# Nanobody substitutions against a cyanobacterial response regulatory domain

The target is a response regulatory domain-containing protein from Cyanobacteriota.

Target sequence: MGTALVVEDCLTDLQIITQCLQQEGIKVLTADSGEDALMKLSSQKPDVIVLDVVLPGRSGFEVCRDIKDAANTKSIPVVICSTKHGEMDKFWGMKQGADAYIGKPIDQAELLRTVKQLIRS

Starting nanobody, numbered sequentially: QVQLVESGGGLVQAGGSLRLSCAASGFTKKPDAMWWYRQAPGKEREWVAAIFVDDGDTWYADSVKGRFTISRDNAKNTVYLQMNSLKPEDTAVYYCNVARRSRSGLWIQYWGQGTQVTVSA

Computed backbone of the complex, before any changes:
């Protein structure tokens, strides 16, 4: 089916996202910071990245920019998940290169639909 | 300390044009985005247009695309909204908003007092 990298430092949200994706046969890699994610991306190329905004260190917005600026990762779709889902935060995320923006609490059907669509494209 | 002063509103016939200006002063840190919002009587405030300071990217609400243009003069710290082909539905108080990202990832927003635009049939 595909492989997703989930970047999330909150254990509860990580478990929700991981279980949701695994139930649909998607292989899940995890990272608990932007730095951890970038290190894993140096050796692995997932089909999609699910990225929380609130992370230790650099924010998910900054991480998204880094991913989309690098030649080896810029083609990988990025879904931002955030408790910040006002228009400013959404447009800011899309400006950083995000391919989709999903509000928290996670709507599992919306997450699956989005991830499956991005993996196929 | 930060002050935003809108001008350029007024009464205009449908099909006419107006140009709004918003002069911003008192910033100690560079803003990240400048926005126009509007609020019609009895309605919730809605965003109209955004411009991002770093590269000048612009975004528009569907209701104004092709008719309104946001722009800015970085040297004068001024943002503009050129409004063409005005309709009675554009009647509202128009507000300038200047926003900056904090280190914590929150938007720090500053609002002007608003300028009235009235479009007669």
């Amino acid at each position: 089916m595909g492989t997703a990298l989930v970047v999330e430092d909150c254990l509860t949200d990580l478990q929700i996202i991981t279980q949701c994706l695994q139930q649909e046969g998607i292989k899940v890699l995890t990272a608990d910071s932007g730095e951890d994610a970038l290190m894993k991306l140096s050796s692995q190329k997932p089909d999609v990245i699910v990225l929380d905004v609130v992370l230790p260190g650099r924010s998910g917005f900054e991480v998204c920019r880094d991913i989309k600026d690098a030649a080896n990762t810029k083609s990988i779709p990025v879904v931002i998940c955030s408790t910040k889902h006002g228009e400013m935060d959404k447009f800011w995320g899309m400006k950083q290169g995000a391919d989709a923006y999903i509000g928290k609490p996670i709507d599992q059907a919306e997450l699956l639909r989005t991830v499956k669509q991005l993996i196929r494209s | 300390q930060v002050q935003l002063v809108e001008s350029g509103g007024g009464l205009v016939q449908a099909g006419g044009s107006l140009r709004l200006s918003c002069a911003a002063s008192g910033f100690t840190k560079k803003p990240d985005a400048m926005w126009w919002y509007r609020q019609a009587p009895g309605k919730e405030r809605e965003w109209v247009a955004a411009i991002f300071v770093d590269d000048g990217d612009t975004w528009y609400a569907d209701s104004v695309k092709g008719r309104f243009t946001i722009s800015r003069d970085n040297a004068k710290n001024t943002v503009y909204l050129q409004m063409n082909s005005l309709k009675p539905e554009d009647t509202a108080v128009y507000y300038c908003n200047v926003a900056r990202r904090s280190r914590s990832g929150l938007w720090i927003q500053y609002w002007g007092q608003g300028t009235q635009v009235t479009v007669s049939a």

All structures and binding effects here are model predictions, not experimental findings.

## Design 1

The Asp32Tyr + Trp35Ile + Asp55Tyr variant is predicted to bind less tightly than the incumbent, initially the starting nanobody. In CDR1, Asp32 has no stable contact, while Trp35 rests on target Met88 and Phe91; in CDR2, Asp55 forms a salt bridge with target Lys95. The variant cannot be placed reliably, but a smaller hydrophobic surface and a lost charge pair are plausible costs.

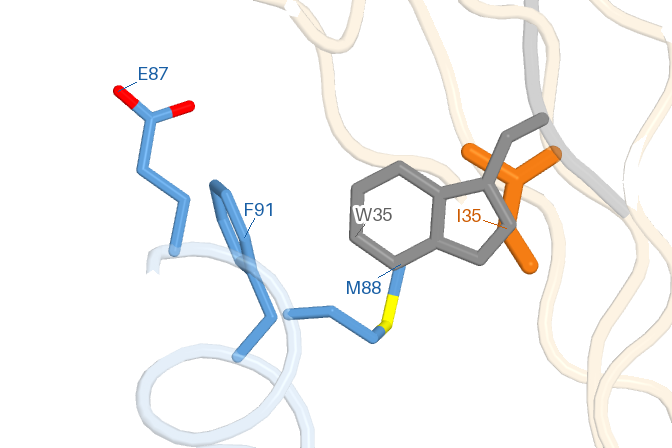
Trp35Ile near target Glu87, Met88 and Phe91, with the old side chain gray, the new one orange and target residues blue. Dashes in these pictures mark polar contacts in a single prediction; the description keeps to bonds found in a majority of the models.

## Design 2

With Phe52Tyr + Asp55Glu + Asp57Glu applied, predicted binding is reduced. The incumbent's CDR2 sets Phe52 against target Phe91, Trp92 and Lys95, and both aspartates pair with that lysine. No dependable pose emerges. Charge is conserved, so the longer acids or the added hydroxyl may fit poorly.

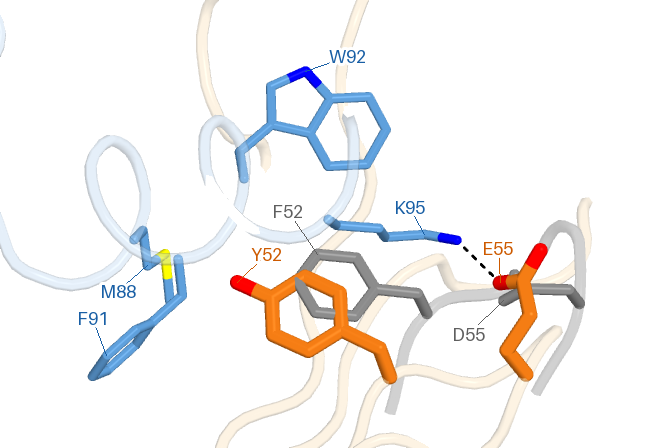
Phe52Tyr and Asp55Glu with target Met88, Phe91, Trp92 and Lys95.

## Design 3

Relative to the incumbent, Phe52Ile + Asp54Ala + Leu106Ile is expected to bind worse. It removes the ring at 52 and Asp54's salt bridge to target Lys95, and alters a CDR3 residue that only grazes target Lys84. Its placement is uncertain, leaving the cause unresolved.

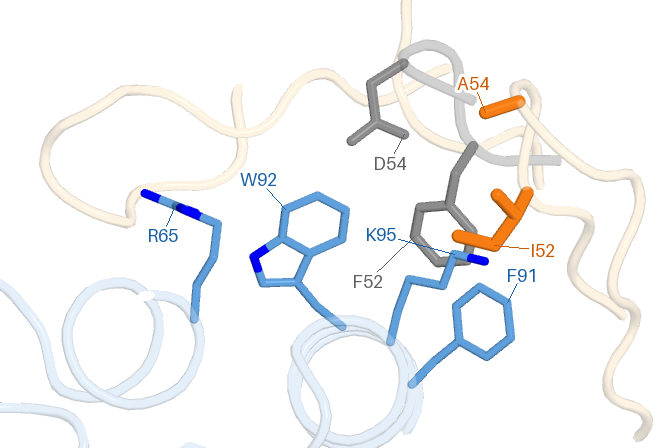
Phe52Ile and Asp54Ala with target Arg65, Phe91, Trp92 and Lys95.

## Design 4

The Phe52Val + Trp107Leu + Gln109Val variant is predicted to bind far less tightly than the incumbent. In CDR3, Trp107 lies against target Met88 and Trp92 and hydrogen-bonds to target Asp89, while Gln109 also meets that methionine. No convincing pose is found. Leucine cannot supply the hydrogen bond, and shrinking two aromatics probably sacrifices packing.

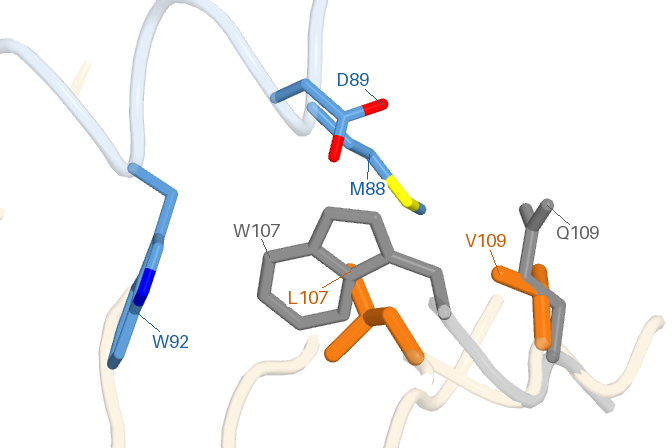
Trp107Leu and Gln109Val, overlaid on the earlier design's pose, with target Met88, Asp89 and Trp92.

## Design 5

With Phe52Trp + Asp55Glu + Asn97Val applied, computed binding is reduced. Asn97 in CDR3 only brushes target Met88, while the other substitutions enlarge residues beside target Lys95. Crowding is possible, although the modelled complex is too uncertain to show it.

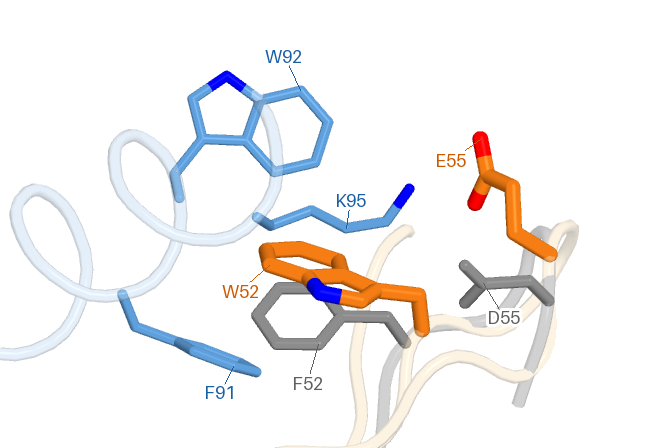
Phe52Trp and Asp55Glu with target Phe91, Trp92 and Lys95.

## Design 6

Relative to the incumbent, Trp35Phe + Phe52Leu + Arg101Met is expected to bind better. Phe35 keeps target Met88 and Leu52 keeps target Trp92 and Lys95, but both release target Phe91. In CDR3, Met101 preserves arginine's packing on target Phe61 and Trp92 without its salt bridge to target Asp89. Binder Asp32 gains target Trp92, while the Asp54 salt bridge and Ala99's contact with target Met88 disappear.

These mostly lost contacts do not explain the gain, though uncharged methionine may suit its aromatic surroundings. The design becomes the incumbent, with all three substitutions carried forward.

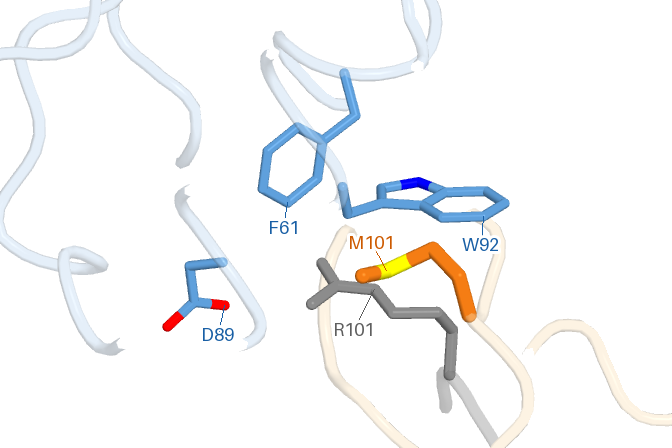
Arg101Met with target Phe61, Asp89 and Trp92.

## Design 7

The Phe35Leu + Met101Ile + Trp107Tyr variant is predicted to bind less tightly than the incumbent. Leu35 still meets target Met88. Ile101 keeps target Trp92 but exchanges Phe61 for Met88, and Tyr107 retains only target Met88, losing Trp92 and the Asp89 hydrogen bond. Binder Asp32 and Gln109 also disengage. New contacts from binder Arg103 to target Glu62 and from binder Ser104 to target Ser59 apparently fail to offset the thinner coverage of the target's aromatics.

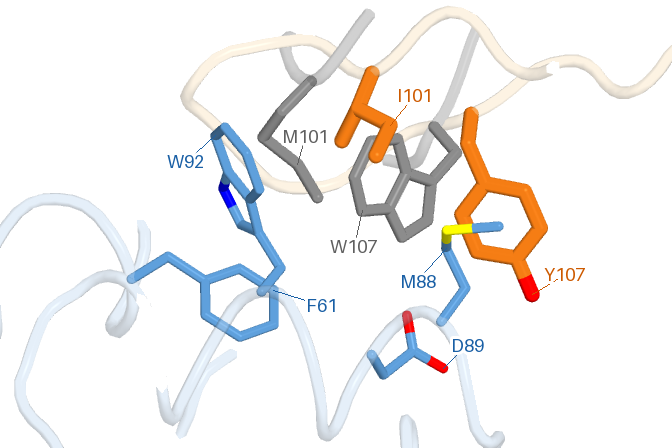
Trp107Tyr and Met101Ile with target Phe61, Met88, Asp89 and Trp92.

## Design 8

With Leu52Phe + Met101Tyr + Leu106Gly applied, modelled binding is reduced. Position 52 regains its original ring, a rigid aromatic replaces the methionine touching target Phe61 and Trp92, and glycine removes a side chain now resting on target Lys84. Without a trustworthy pose, these effects cannot be separated.

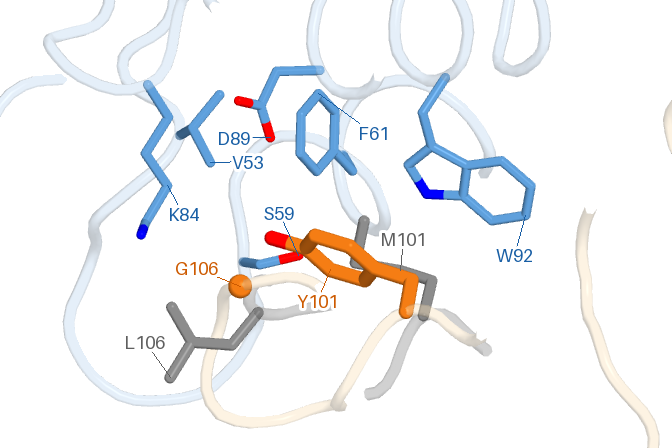
Met101Tyr and Leu106Gly with target Val53, Ser59, Phe61, Lys84, Asp89 and Trp92.

## Design 9

Relative to the incumbent, Leu52Pro + Gly105Leu + Leu106Phe is expected to bind far better. Gly105 in CDR3 only skims the target, whereas Leu105 nestles against target Val53, Val54, Ser59, Phe61 and Lys84 and forms a backbone hydrogen bond with that lysine. Phe106 gives up leucine's Lys84 contact and has no lasting partner.

Pro52 keeps target Lys95 and trades Trp92 for Phe91. Binder Ala33 and Phe35 also gain target Phe91, and binder Trp59 reaches target Met94, although the Asp55 salt bridge is lost. Broader hydrophobic burial in both regions plausibly explains the gain, but no substitution is isolated. All three pass into the new incumbent.

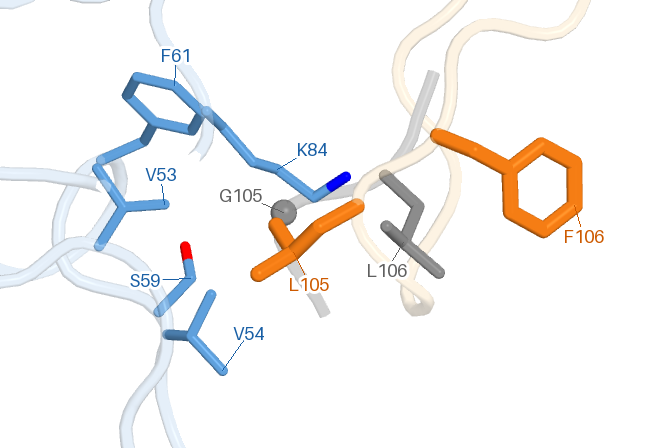
Gly105Leu and Leu106Phe with target Val53, Val54, Ser59, Phe61 and Lys84.

## Design 10

The Ile51Phe + Leu105Trp + Trp107Phe variant is predicted to bind far less tightly than the incumbent. Ile51 in CDR2 has only marginal contact with target Phe91. The variant finds no settled orientation. Tryptophan may overfill the site occupied by Leu105, and Phe107 lacks a hydrogen-bond donor for target Asp89.

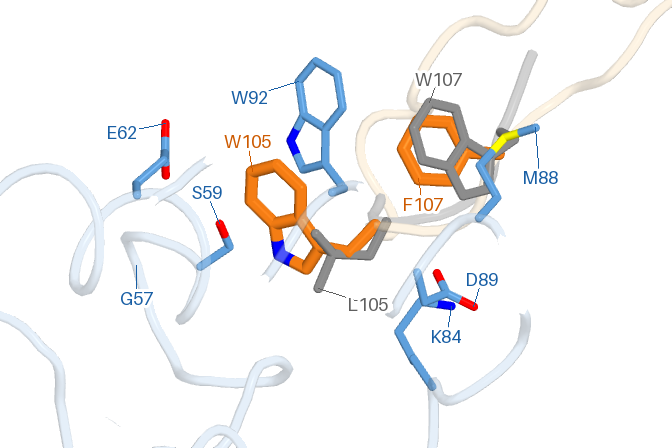
Leu105Trp and Trp107Phe with target Gly57, Ser59, Glu62, Lys84, Met88, Asp89 and Trp92.

## Design 11

With Phe35Trp + Ala50Trp + Pro52Leu applied, predicted binding is much reduced. All three incumbent residues touch target Phe91, and every replacement is larger. Trp35 and Leu52 each occur in earlier, well-placed designs, so crowding from Trp50 or from the combination is a reasonable suspicion. No reliable pose is available to confirm it.

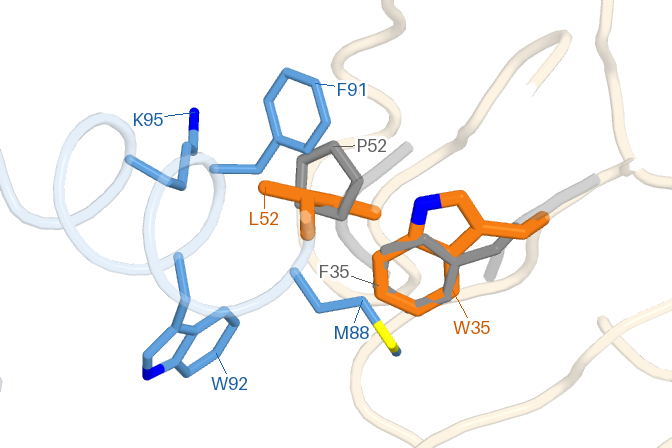
Pro52Leu and Phe35Trp with target Met88, Phe91, Trp92 and Lys95.

## Design 12

Relative to the incumbent, Ala33Trp + Asp55Glu + Trp107Tyr is expected to bind far worse. Asp55 now scarcely reaches target Lys95, so the likelier costs are bulk where Ala33 meets target Phe91 and loss of the indole spanning target Met88, Asp89 and Trp92. The variant's own contacts remain undetermined.

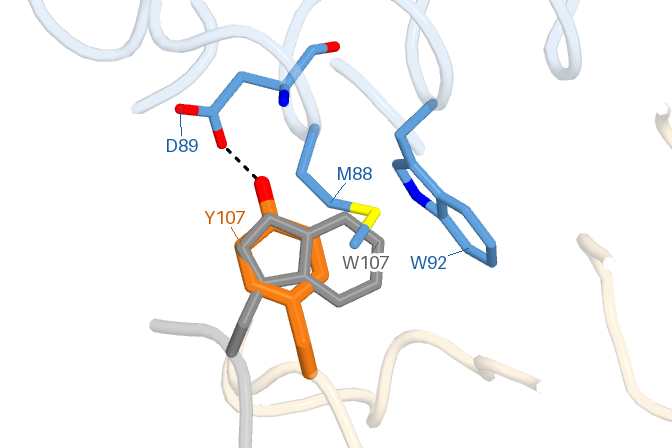
Trp107Tyr with target Met88, Asp89 and Trp92.

## Design 13

The Asp32Leu + Leu105Tyr + Trp107Arg variant is predicted to bind far less tightly than the incumbent. It alters two residues that touch target Trp92, at 32 and 107, and introduces a large ring into Leu105's site. Arginine could in principle pair with target Asp89 but lacks the indole's broad hydrophobic face. No credible binding mode emerges.

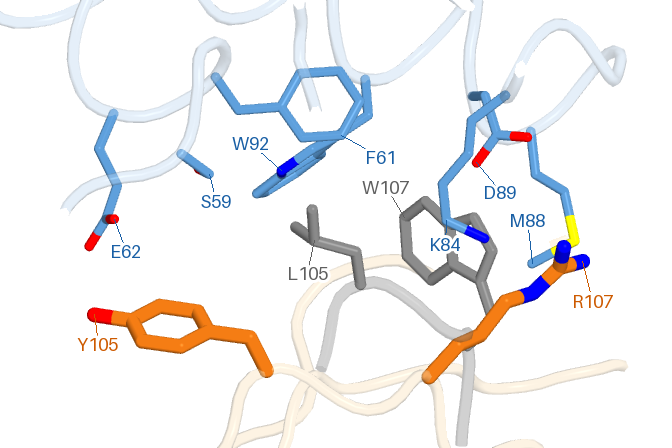
Leu105Tyr and Trp107Arg, overlaid on the earlier design's pose, with target Ser59, Phe61, Glu62, Lys84, Met88, Asp89 and Trp92.

## Design 14

With Lys30Ile + Phe35Trp + Leu105Ile applied, computed binding is roughly maintained. Position 30 in CDR1 has no stable contact either way. Ile105 keeps only the packing and backbone hydrogen bond with target Lys84, while Trp35 adds target Glu87 to Met88 and Phe91. Binder Asp54, Trp59 and Ala99 gain target Lys95, Lys90 and Met88, respectively. These gains may balance the lost leucine packing, and the incumbent is retained.

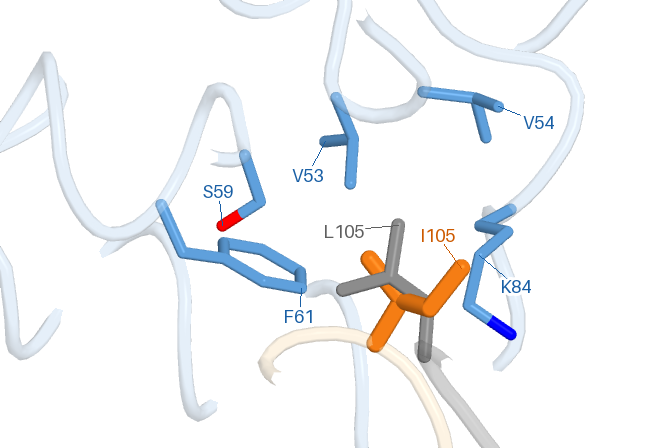
Leu105Ile with target Val53, Val54, Ser59, Phe61 and Lys84.

## Design 15

Relative to the incumbent, Ala33Met + Phe35Trp + Pro52Asp is expected to bind worse. Trp35 preserves the contacts with target Met88 and Phe91, but Met33 shifts from target Phe91 to Trp92, and Asp52 keeps only target Lys95. Binder Ala50, Trp59 and Met101 lose target Phe91, Met94 and Trp92, respectively. Binder Asp55 and Asp57 gain salt bridges to target Lys95, which seem a poor exchange for that hydrophobic packing.

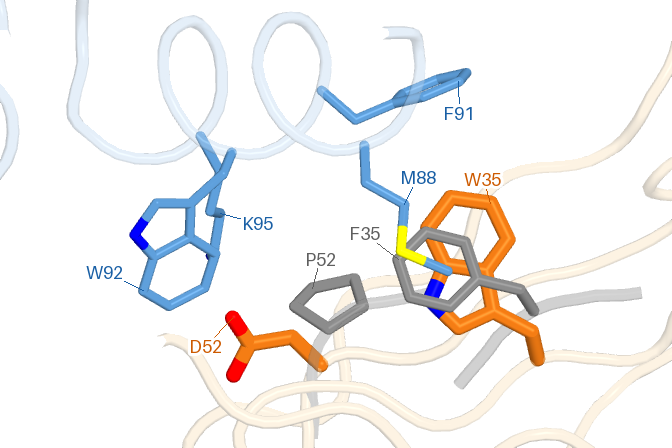
Pro52Asp and Phe35Trp with target Met88, Phe91, Trp92 and Lys95.

## Final design and target preferences

Design 9 is the overall best, carrying Trp35Phe + Phe52Pro + Arg101Met + Gly105Leu + Leu106Phe. It is predicted to bind far better than the starting nanobody, with moderate confidence in the modelled interface.

Final sequence: QVQLVESGGGLVQAGGSLRLSCAASGFTKKPDAMFWYRQAPGKEREWVAAIPVDDGDTWYADSVKGRFTISRDNAKNTVYLQMNSLKPEDTAVYYCNVARMSRSLFWIQYWGQGTQVTVSA

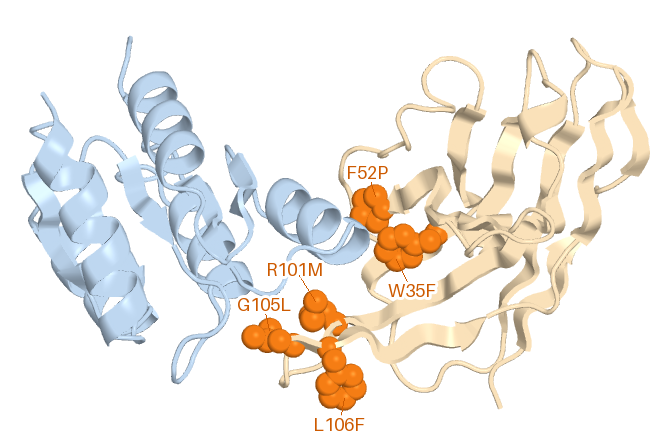
The whole final complex, with the target pale blue, the binder pale orange and side chains that differ from the start as orange spheres.

The predictions favor close hydrophobic coverage of the target's helical Met88, Phe91 and Trp92, although substitutions were only tested in groups. Around target Phe91, they favor compact binder residues (Ala33, Ala50 and Pro52), flanked by Trp59 and either phenylalanine or tryptophan at 35.

In CDR3, they favor flexible, uncharged Met101 against target Phe61 and Trp92, and Trp107 for combined packing and hydrogen bonding to target Asp89. Position 105 appears to suit a medium aliphatic residue, with leucine reaching the target's Val53, Val54, Ser59 and Lys84 loop residues and isoleucine tolerated in one combination.

The predictions disfavor designs that replace Trp107, put large rings at 33, 50 or 105, or trade hydrophobic packing for salt bridges to target Lys95.